# Mutations in a minibinder against a Bacillota nucleotidyltransferase domain-containing protein

The target is a nucleotidyltransferase domain-containing protein from Bacillota.

Target sequence: MVRSFAEAAAVIRTTVMDKYPQVSRAFIFGSFADGVQTADSDLDVLIETRVAMGLSFLSLIQDIERAAGLVVDVITTRQALELESKFGYEITKKARIVYERAED

Starting minibinder: QRRFSARIRVTPKDGGSARVLAQVLDDDAVPNVDEPEAGTLDNGTRIFLYRDEDLGGLVAVMFDTPDPDDFDQDEVIAAAREALQ

The predicted pose of the binder on its target:
């Protein structure tokens, strides 16, 4: 079971690098990004996509959960902006980058 | 809406309790779903898809061990809608 930011970051990078080319950047937010996670914390993941993922988005969630050994919530940058606009959440400002695809 | 995903509790037709993930998809590339339907991911995970006009998108319910055919579709939709609103 992942317990630290560094462990979570490694799982995310390993999962997305070869299997999910649609993902251009990935971030951690929430308690793992703030360093206040507990054994009961979910892992909050923000992704930026270059192309639509379709149902592969569901596979991505499952793969990260299985590798991390805890509940994972994944949202896209579009979904994060909607939450920020409608409900005043601070997601993108606090998100910490863990993966960026090297392209062009 | 406050959430795009929720773990919900649903009751199979034969009783008991199961927890499943309800997920709003952020994707226009997913084919239009006119009626609720069961599906299968490439890795074998069984899902239930329906369009929720109030949530503005396609909702997927992912089943781990139980099969969506073991559940009443309308009850699953009602539980997902309540949790995601």
């Amino acid at each position: 079971m992942v317990r630290s930011f560094a462990e979570a970051a490694a799982v995310i990078r390993t999962t997305v690098m070869d299997k999910y080319p649609q993902v251009s950047r990935a971030f951690i937010f929430g308690s793992f990004a703030d360093g206040v996670q507990t054994a009961d914390s979910d892992l909050d993941v923000l992704i930026e996509t270059r192309v639509a993922m379709g149902l592969s988005f569901l596979s991505l969630i499952q793969d990260i959960e299985r590798a991390a050994g805890l509940v994972v919530d994944v949202i896209t940058t579009r979904q994060a902006l909607e939450l920020e606009s409608k409900f005043g959440y601070e997601i993108t400002k606090k998100a910490r980058i863990v993966y960026e695809r090297a392209e062009d | 809406q406050r959430r795009f995903s929720a773990r919900i509790r649903v009751t199979p037709k034969d009783g008991g309790s199961a927890r499943v993930l309800a997920q709003v998809l952020d994707d226009d590339a997913v084919p239009n779903v006119d009626e609720p339907e069961a599906g299968t991911l490439d890795n074998g995970t069984r899902i239930f898809l329906y369009r929720d006009e109030d949530l503005g998108g396609l909702v997927a319910v992912m089943f781990d061990t139980p099969d969506p055919d073991d559940f009443d579709q309308d009850e699953v939709i009602a539980a997902a809608r309540e949790a995601l609103q």

All structures and binding effects described here are computed predictions rather than measurements.

(1) F48L appears to improve predicted binding over the starting design. Neither phenylalanine nor leucine at this binder strand position makes steady contact with the target, so any benefit is probably indirect. Elsewhere, binder Phe4 gains contact with target Ile75, while binder Asp26 loses its packing against target Thr76. This candidate becomes the current lead.

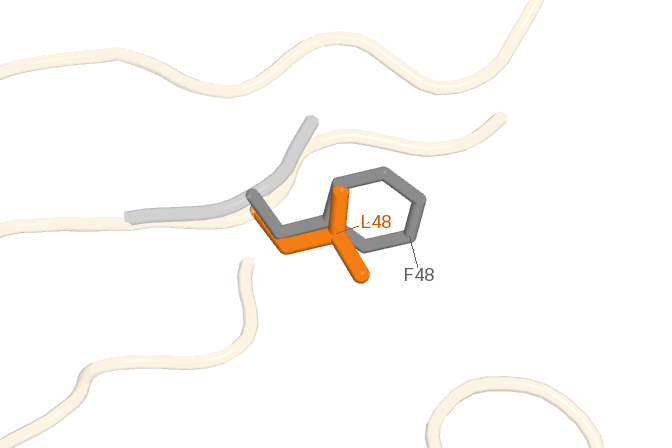
F48L, with the old side chain gray and the new one orange; target residues, blue in close-ups, are too distant to appear. Throughout, dashed lines are the polar contacts of just the one model drawn; the text follows the consensus of the predictions, so the two can differ.

(2) D26G is predicted to underperform the current lead and is discarded. Asp26, in a binder loop, forms a salt bridge with target Arg78, whereas glycine only grazes target Gln79. Removing the carboxylate is the likely cost, and new contacts from binder Leu25 and Pro31 to target Phe57 and Leu55, respectively, do not compensate.

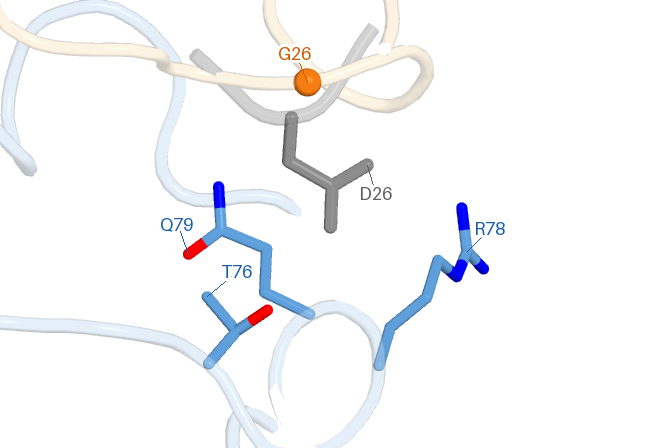
D26G beside target Thr76, Arg78 and Gln79.

(3) Predicted affinity falls with L25H, and the current lead stands. In the binder loop, Leu25 rests against target Leu58; histidine keeps that contact and also reaches target Phe57. A polar ring may suit this hydrophobic patch poorly. Binder Asp26 also comes near the like-charged target Glu82, and binder Arg2 loses contact with target Leu83 and Phe87.

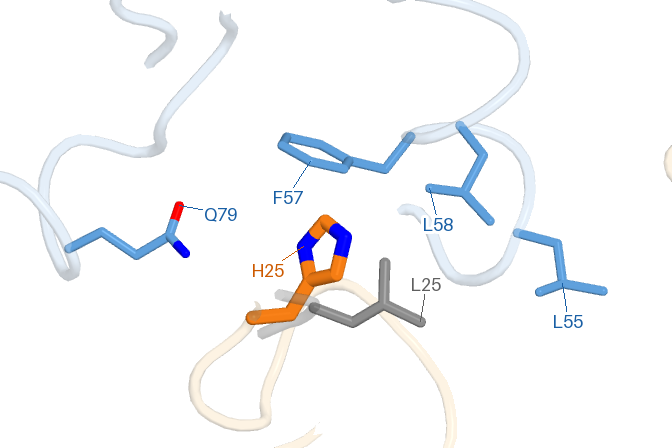
L25H with target Leu55, Phe57, Leu58 and Gln79.

(4) For R2I, L25V and D26R together, the prediction is far worse, and none is kept. In the current lead, these binder loop residues engage the target through Arg2 with Glu82, Leu83 and Phe87, Leu25 with Leu58, and Asp26 with Arg78. The candidate cannot be placed reliably, so its contacts are unknown. Putting a positive charge where Asp26 faces target Arg78 is plausibly harmful, but its effect cannot be separated from the others.

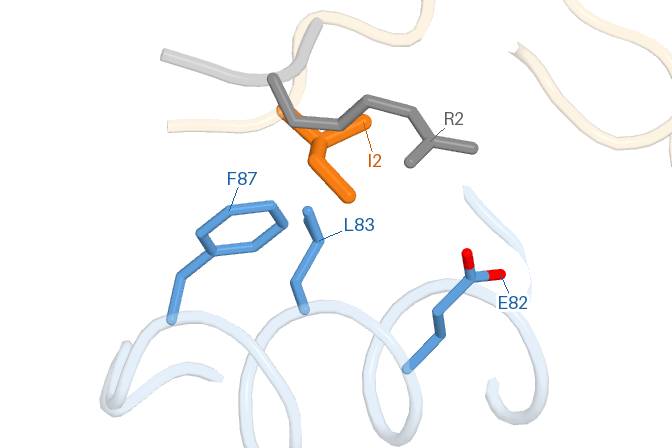
R2I, with the candidate laid onto the earlier design's pose, near target Glu82, Leu83 and Phe87.

(5) With M62Q, predicted binding comes out far weaker than for the current lead, which is retained. Binder Met62 extends from a strand onto target Leu58 and Gln62. Glutamine keeps both contacts and adds a hydrogen bond to target Gln62, while binder Phe4 loses target Ile75. Burying an amide beside leucine probably costs more in lost hydration than the new bond returns.

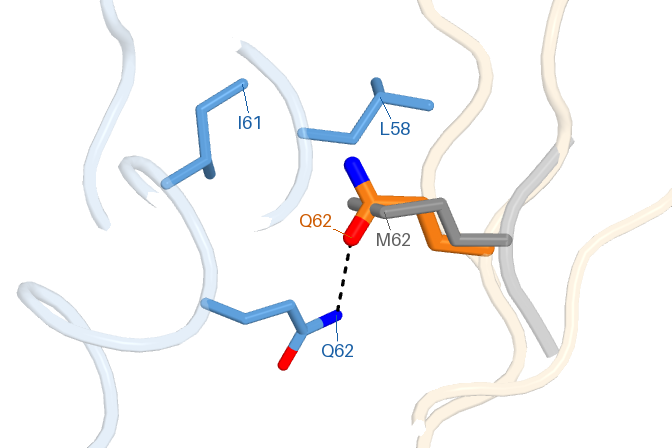
M62Q against target Leu58, Ile61 and Gln62.

(6) R2Y and R7N together appear to weaken predicted binding and are set aside. Binder Arg2 gives up its salt bridge to target Glu82 and its nonpolar contacts, leaving a tyrosine that skims target Leu83. On the binder's first strand, Arg7 pairs with target Glu65 and Asp73 and hydrogen-bonds to the backbone of target Val72; the short, neutral asparagine merely brushes target Val71. Lost charge pairing is a likely cause, though the share of each mutation is unresolved.

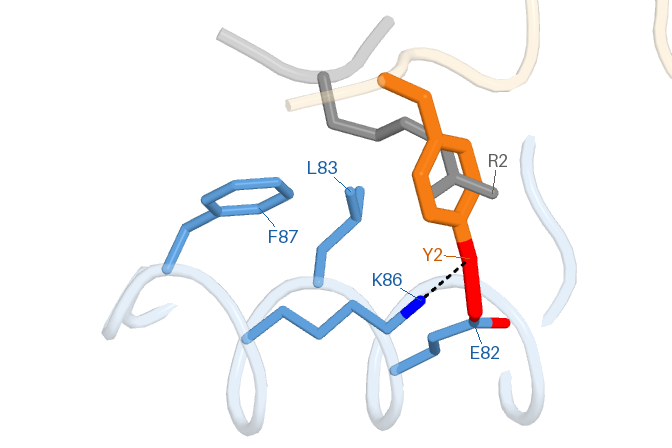
R2Y near target Glu82, Leu83, Lys86 and Phe87.

(7) The candidate carrying S17T and V30L is predicted to outperform the current lead and replaces it. Binder strand position 17 has no steady target contact either way, and leucine at loop position 30 lies against target Gly54, as valine does. Nearby, binder Asp27 and Pro31 gain contacts with target Met53 and Leu55, respectively, although binder Ile47 loses Leu55. The loop may sit more snugly, but neither mutation can be credited alone.

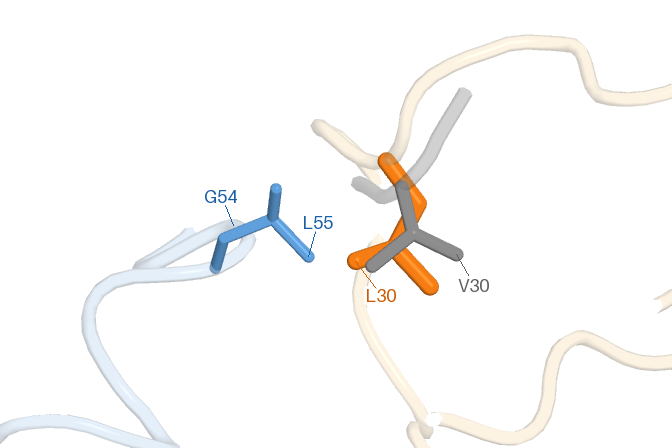
V30L beside target Gly54 and Leu55.

(8) Predicted affinity drops sharply with L41V, I47M and A60Y, and the candidate is rejected. Leu41, Ile47 and Ala60, on separate binder strands, all meet target Leu58, and Leu41 also covers target Leu55. No dependable binding arrangement emerges for the candidate. Shortening one side chain, reshaping another and greatly enlarging the third may spoil a closely fitted pocket, even though it stays largely hydrophobic.

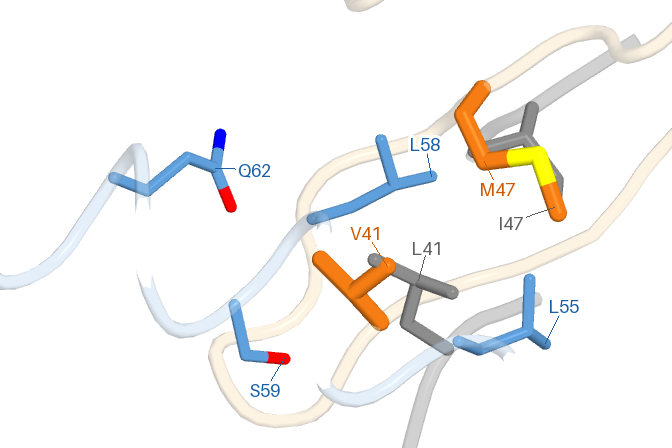
L41V and I47M with target Leu55, Leu58, Ser59 and Gln62.

(9) The prediction for D28W is worse, so the current lead is unchanged. Binder Asp28, in the same loop as Asp26, also forms a salt bridge with target Arg78. Tryptophan instead leans against target Ala52 and Arg78, and contact with target Leu55 passes from binder Pro31 to Ile47. This suggests that a complementary charge is worth more here than a large aromatic surface.

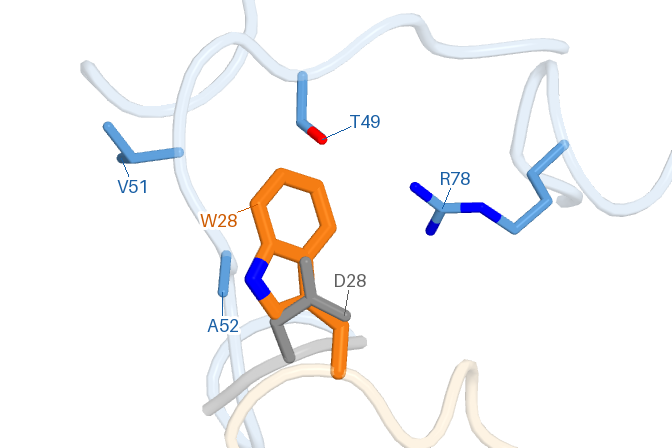
D28W among target Thr49, Val51, Ala52 and Arg78.

(10) With Q1T and L25F, modelled binding is far weaker than for the current lead, and both are dropped. The binder's terminal Gln1 contacts target Phe87 and hydrogen-bonds to target Tyr89, which threonine scarcely reaches. Binder Phe25 contacts target Phe57 as well as Leu58, but the links from binder Arg2 to target Glu82, Arg7 to the target Val72 backbone, and Val24 to target Gln79 disappear. As with histidine, a ring at position 25 may disturb the surrounding fit, although Q1T could also be responsible.

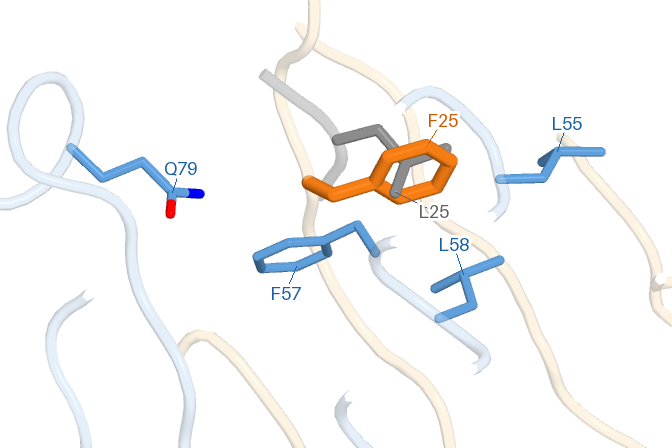
L25F with target Leu55, Phe57, Leu58 and Gln79.

(11) Q23L, D26S and D28E appear to compromise predicted binding severely and are not adopted. On a binder strand, Gln23 spans target Phe57, Leu58 and Ile61, whereas leucine misses Ile61. Binder Ser26 only grazes target Arg78, and binder Glu28, despite keeping its charge, makes just a glancing contact with target Ala52. The loss of salt bridging to Arg78 agrees with the D26G and D28W results, though no mutation is isolated here.

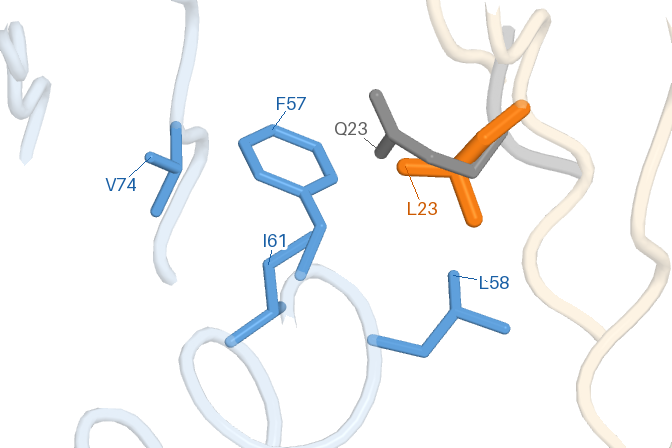
Q23L against target Phe57, Leu58, Ile61 and Val74.

(12) R7V is predicted to fall short of the current lead and is discarded. Valine preserves the binder's contact with target Val71 but cannot make arginine's salt bridges to target Glu65 and Asp73 or its hydrogen bond to the target Val72 backbone. No other contacts change, which points to the long, positively charged side chain as the useful feature.

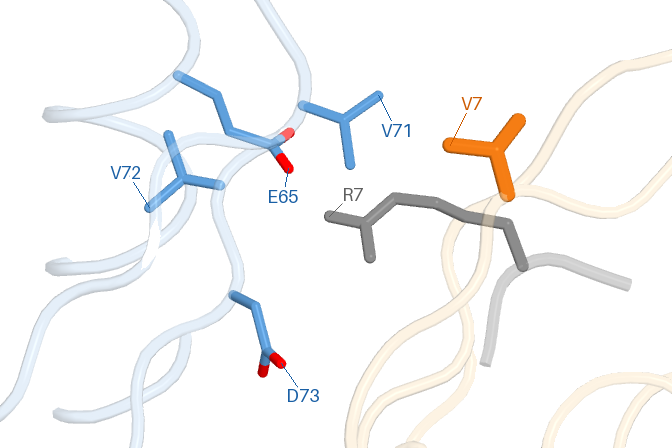
R7V facing target Glu65, Val71, Val72 and Asp73.

(13) Predicted affinity is essentially level with R3P, which is not carried forward. Neither residue at this binder loop position holds a steady target contact. Binder Arg2 loses target Glu82 and Leu83, and binder Val24 loses its hydrogen bond to target Gln79, while binder Asp64 gains a salt bridge to target Arg66. These shifts may offset one another, or may each matter little.

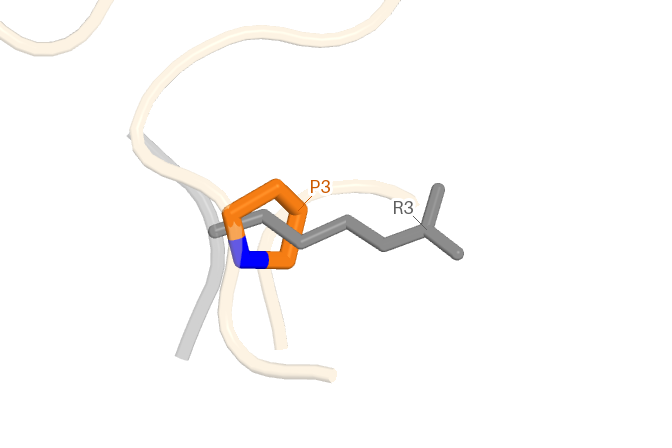
R3P, with no target residue close enough to be drawn.

(14) For P31K with L49I, the prediction is worse, and the current lead stays. Binder Pro31 rests on target Leu55, but lysine makes no steady contact; at binder strand position 49, leucine and isoleucine both only brush Leu55. Binder Asp26 and Asp27 also lose packing against target Gln79 and Ala52, respectively. Replacing a rigid, nonpolar proline may loosen this loop, though a contribution from L49I cannot be excluded.

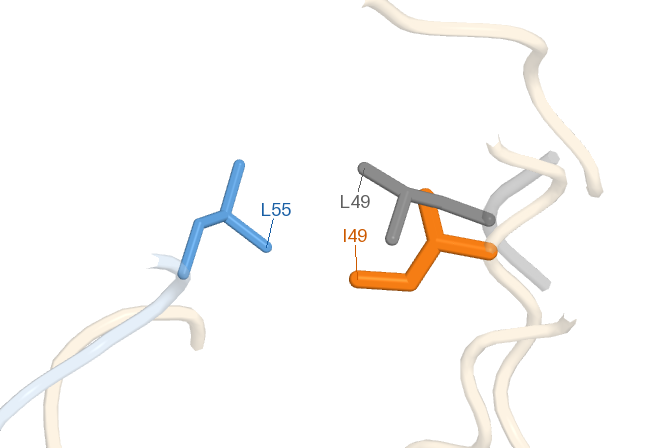
L49I beside target Leu55.

(15) With R7Y, A29P and L41A, predicted binding comes out far weaker, and all are abandoned. The candidate's position on the target is too uncertain to assign contacts. Tyrosine lacks the charge that binder Arg7 offers target Glu65 and Asp73, and alanine lacks the reach of binder Leu41 toward target Leu55 and Leu58. Proline could also constrain the binder loop where Ala29 skirts target Ala52 and Gly54. Any of these might contribute.

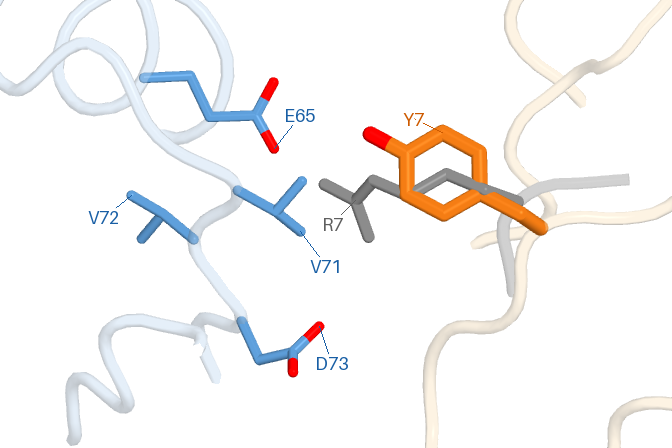
R7Y near target Glu65, Val71, Val72 and Asp73.

(16) D69E appears neutral for predicted binding, and the current lead keeps its aspartate. This binder loop position has no steady target contact before or after, so little effect is expected from lengthening the side chain while preserving its charge.

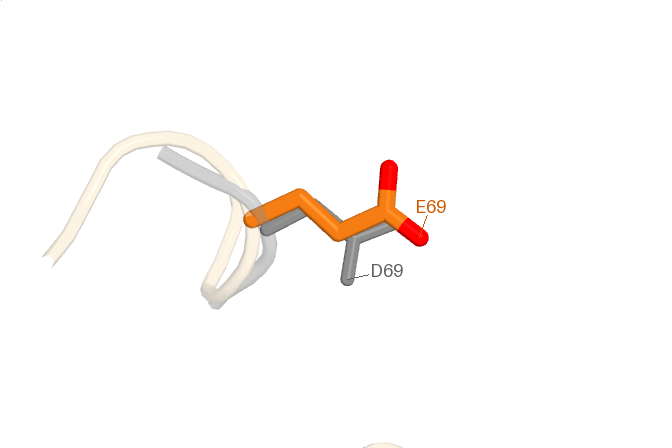
D69E, with no target residue near enough to be shown.

(17) P12A, G39R and G57A together are predicted to surpass the current lead, and this candidate takes its place. All lie on binder strands and previously lack steady target contacts; afterward, only Arg39 reaches the target, lightly touching Leu55. Binder Asp64 gains a salt bridge to target Arg66. Replacing proline and glycine may steady the sheet, but the contacts explain little, since that bridge also appears in the neutral R3P candidate.

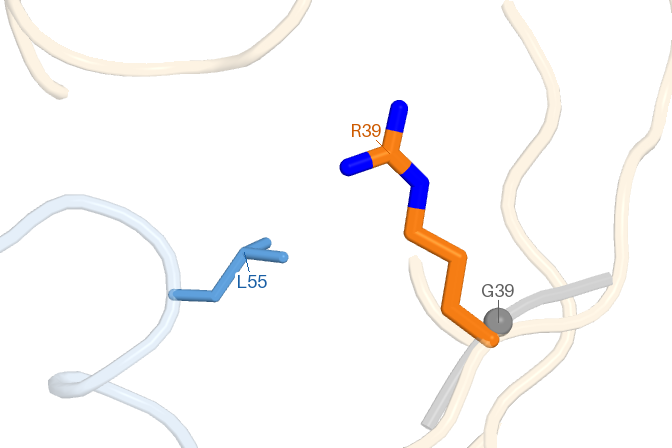
G39R beside target Leu55.

(18) Predicted affinity declines with D64P, which is rejected. In the current lead, Asp64 reaches from a binder loop to pair with target Arg66, while proline makes no steady contact and nothing else changes at the interface. The lost salt bridge is the simplest explanation, although proline's restricted backbone could also matter.

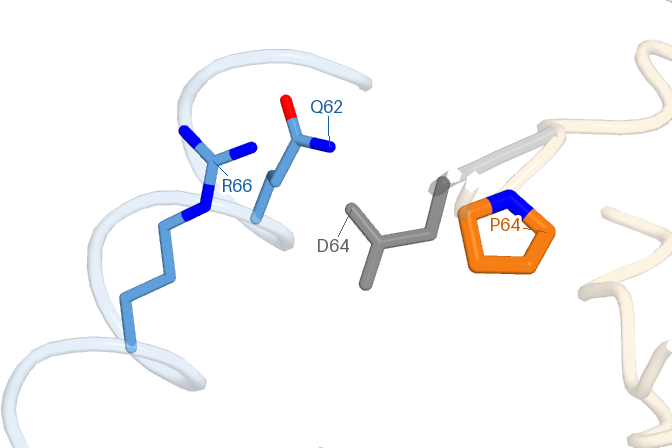
D64P near target Gln62 and Arg66.

(19) The prediction for R3P, D64P and P66E combined is worse, leaving the current lead in place. Binder loop positions 3 and 66 make no steady target contacts either way, and binder Pro64 only skims target Gln62 and Arg66, without the salt bridge. Binder Arg2 also loses target Leu83 and Phe87, and binder Asp26 approaches the like-charged target Glu82. The accompanying mutations do not appear to rescue D64P.

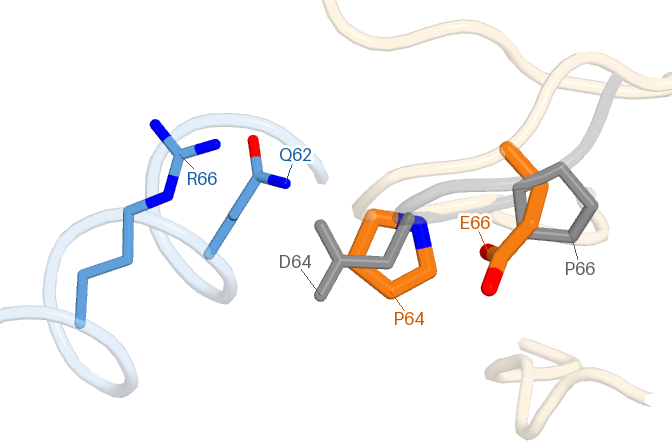
D64P and P66E with target Gln62 and Arg66.

The best design overall is candidate 17, which carries P12A, S17T, V30L, G39R, F48L and G57A. It is predicted to bind far better than the starting design, with a confidently modelled interface.

Final minibinder: QRRFSARIRVTAKDGGTARVLAQVLDDDALPNVDEPEARTLDNGTRILLYRDEDLGALVAVMFDTPDPDDFDQDEVIAAAREALQ

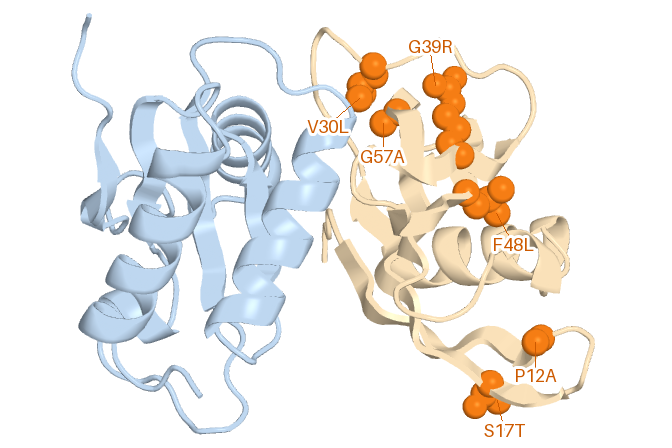
The final complex, with the target pale blue, the binder pale orange and side chains that differ from the start as orange spheres.

The predictions favor a closely fitted, mostly nonpolar surface around target Leu55 and Leu58. Binder Leu25, Pro31, Leu41, Ile47, Leu49, Ala60 and Met62 supply it, with binder Gln23 extending across target Phe57 and Ile61. Methionine is strongly preferred to glutamine at position 62, and candidates with a ring at position 25 fare worse despite the added contact.

Around this center, the predictions favor complementary charges: a long, basic side chain at binder position 7 for target Glu65 and Asp73, aspartates at binder positions 26 and 28 for target Arg78, and another at binder position 64 for target Arg66. The final model also holds hydrogen bonds from binder Asp27 to the backbone of target Met53 and Gly54, from binder Ser5 to target Asp73, and from binder Asn43 and Thr45 to target Gln62, though these positions are untested. Binder Arg2 and Phe4 cover target Leu83.

The changes to avoid are removing those charges, placing polar groups against target Leu58, and resizing several pocket residues at once. The predicted gains come from candidates that preserve this arrangement and alter positions at its edge or away from it.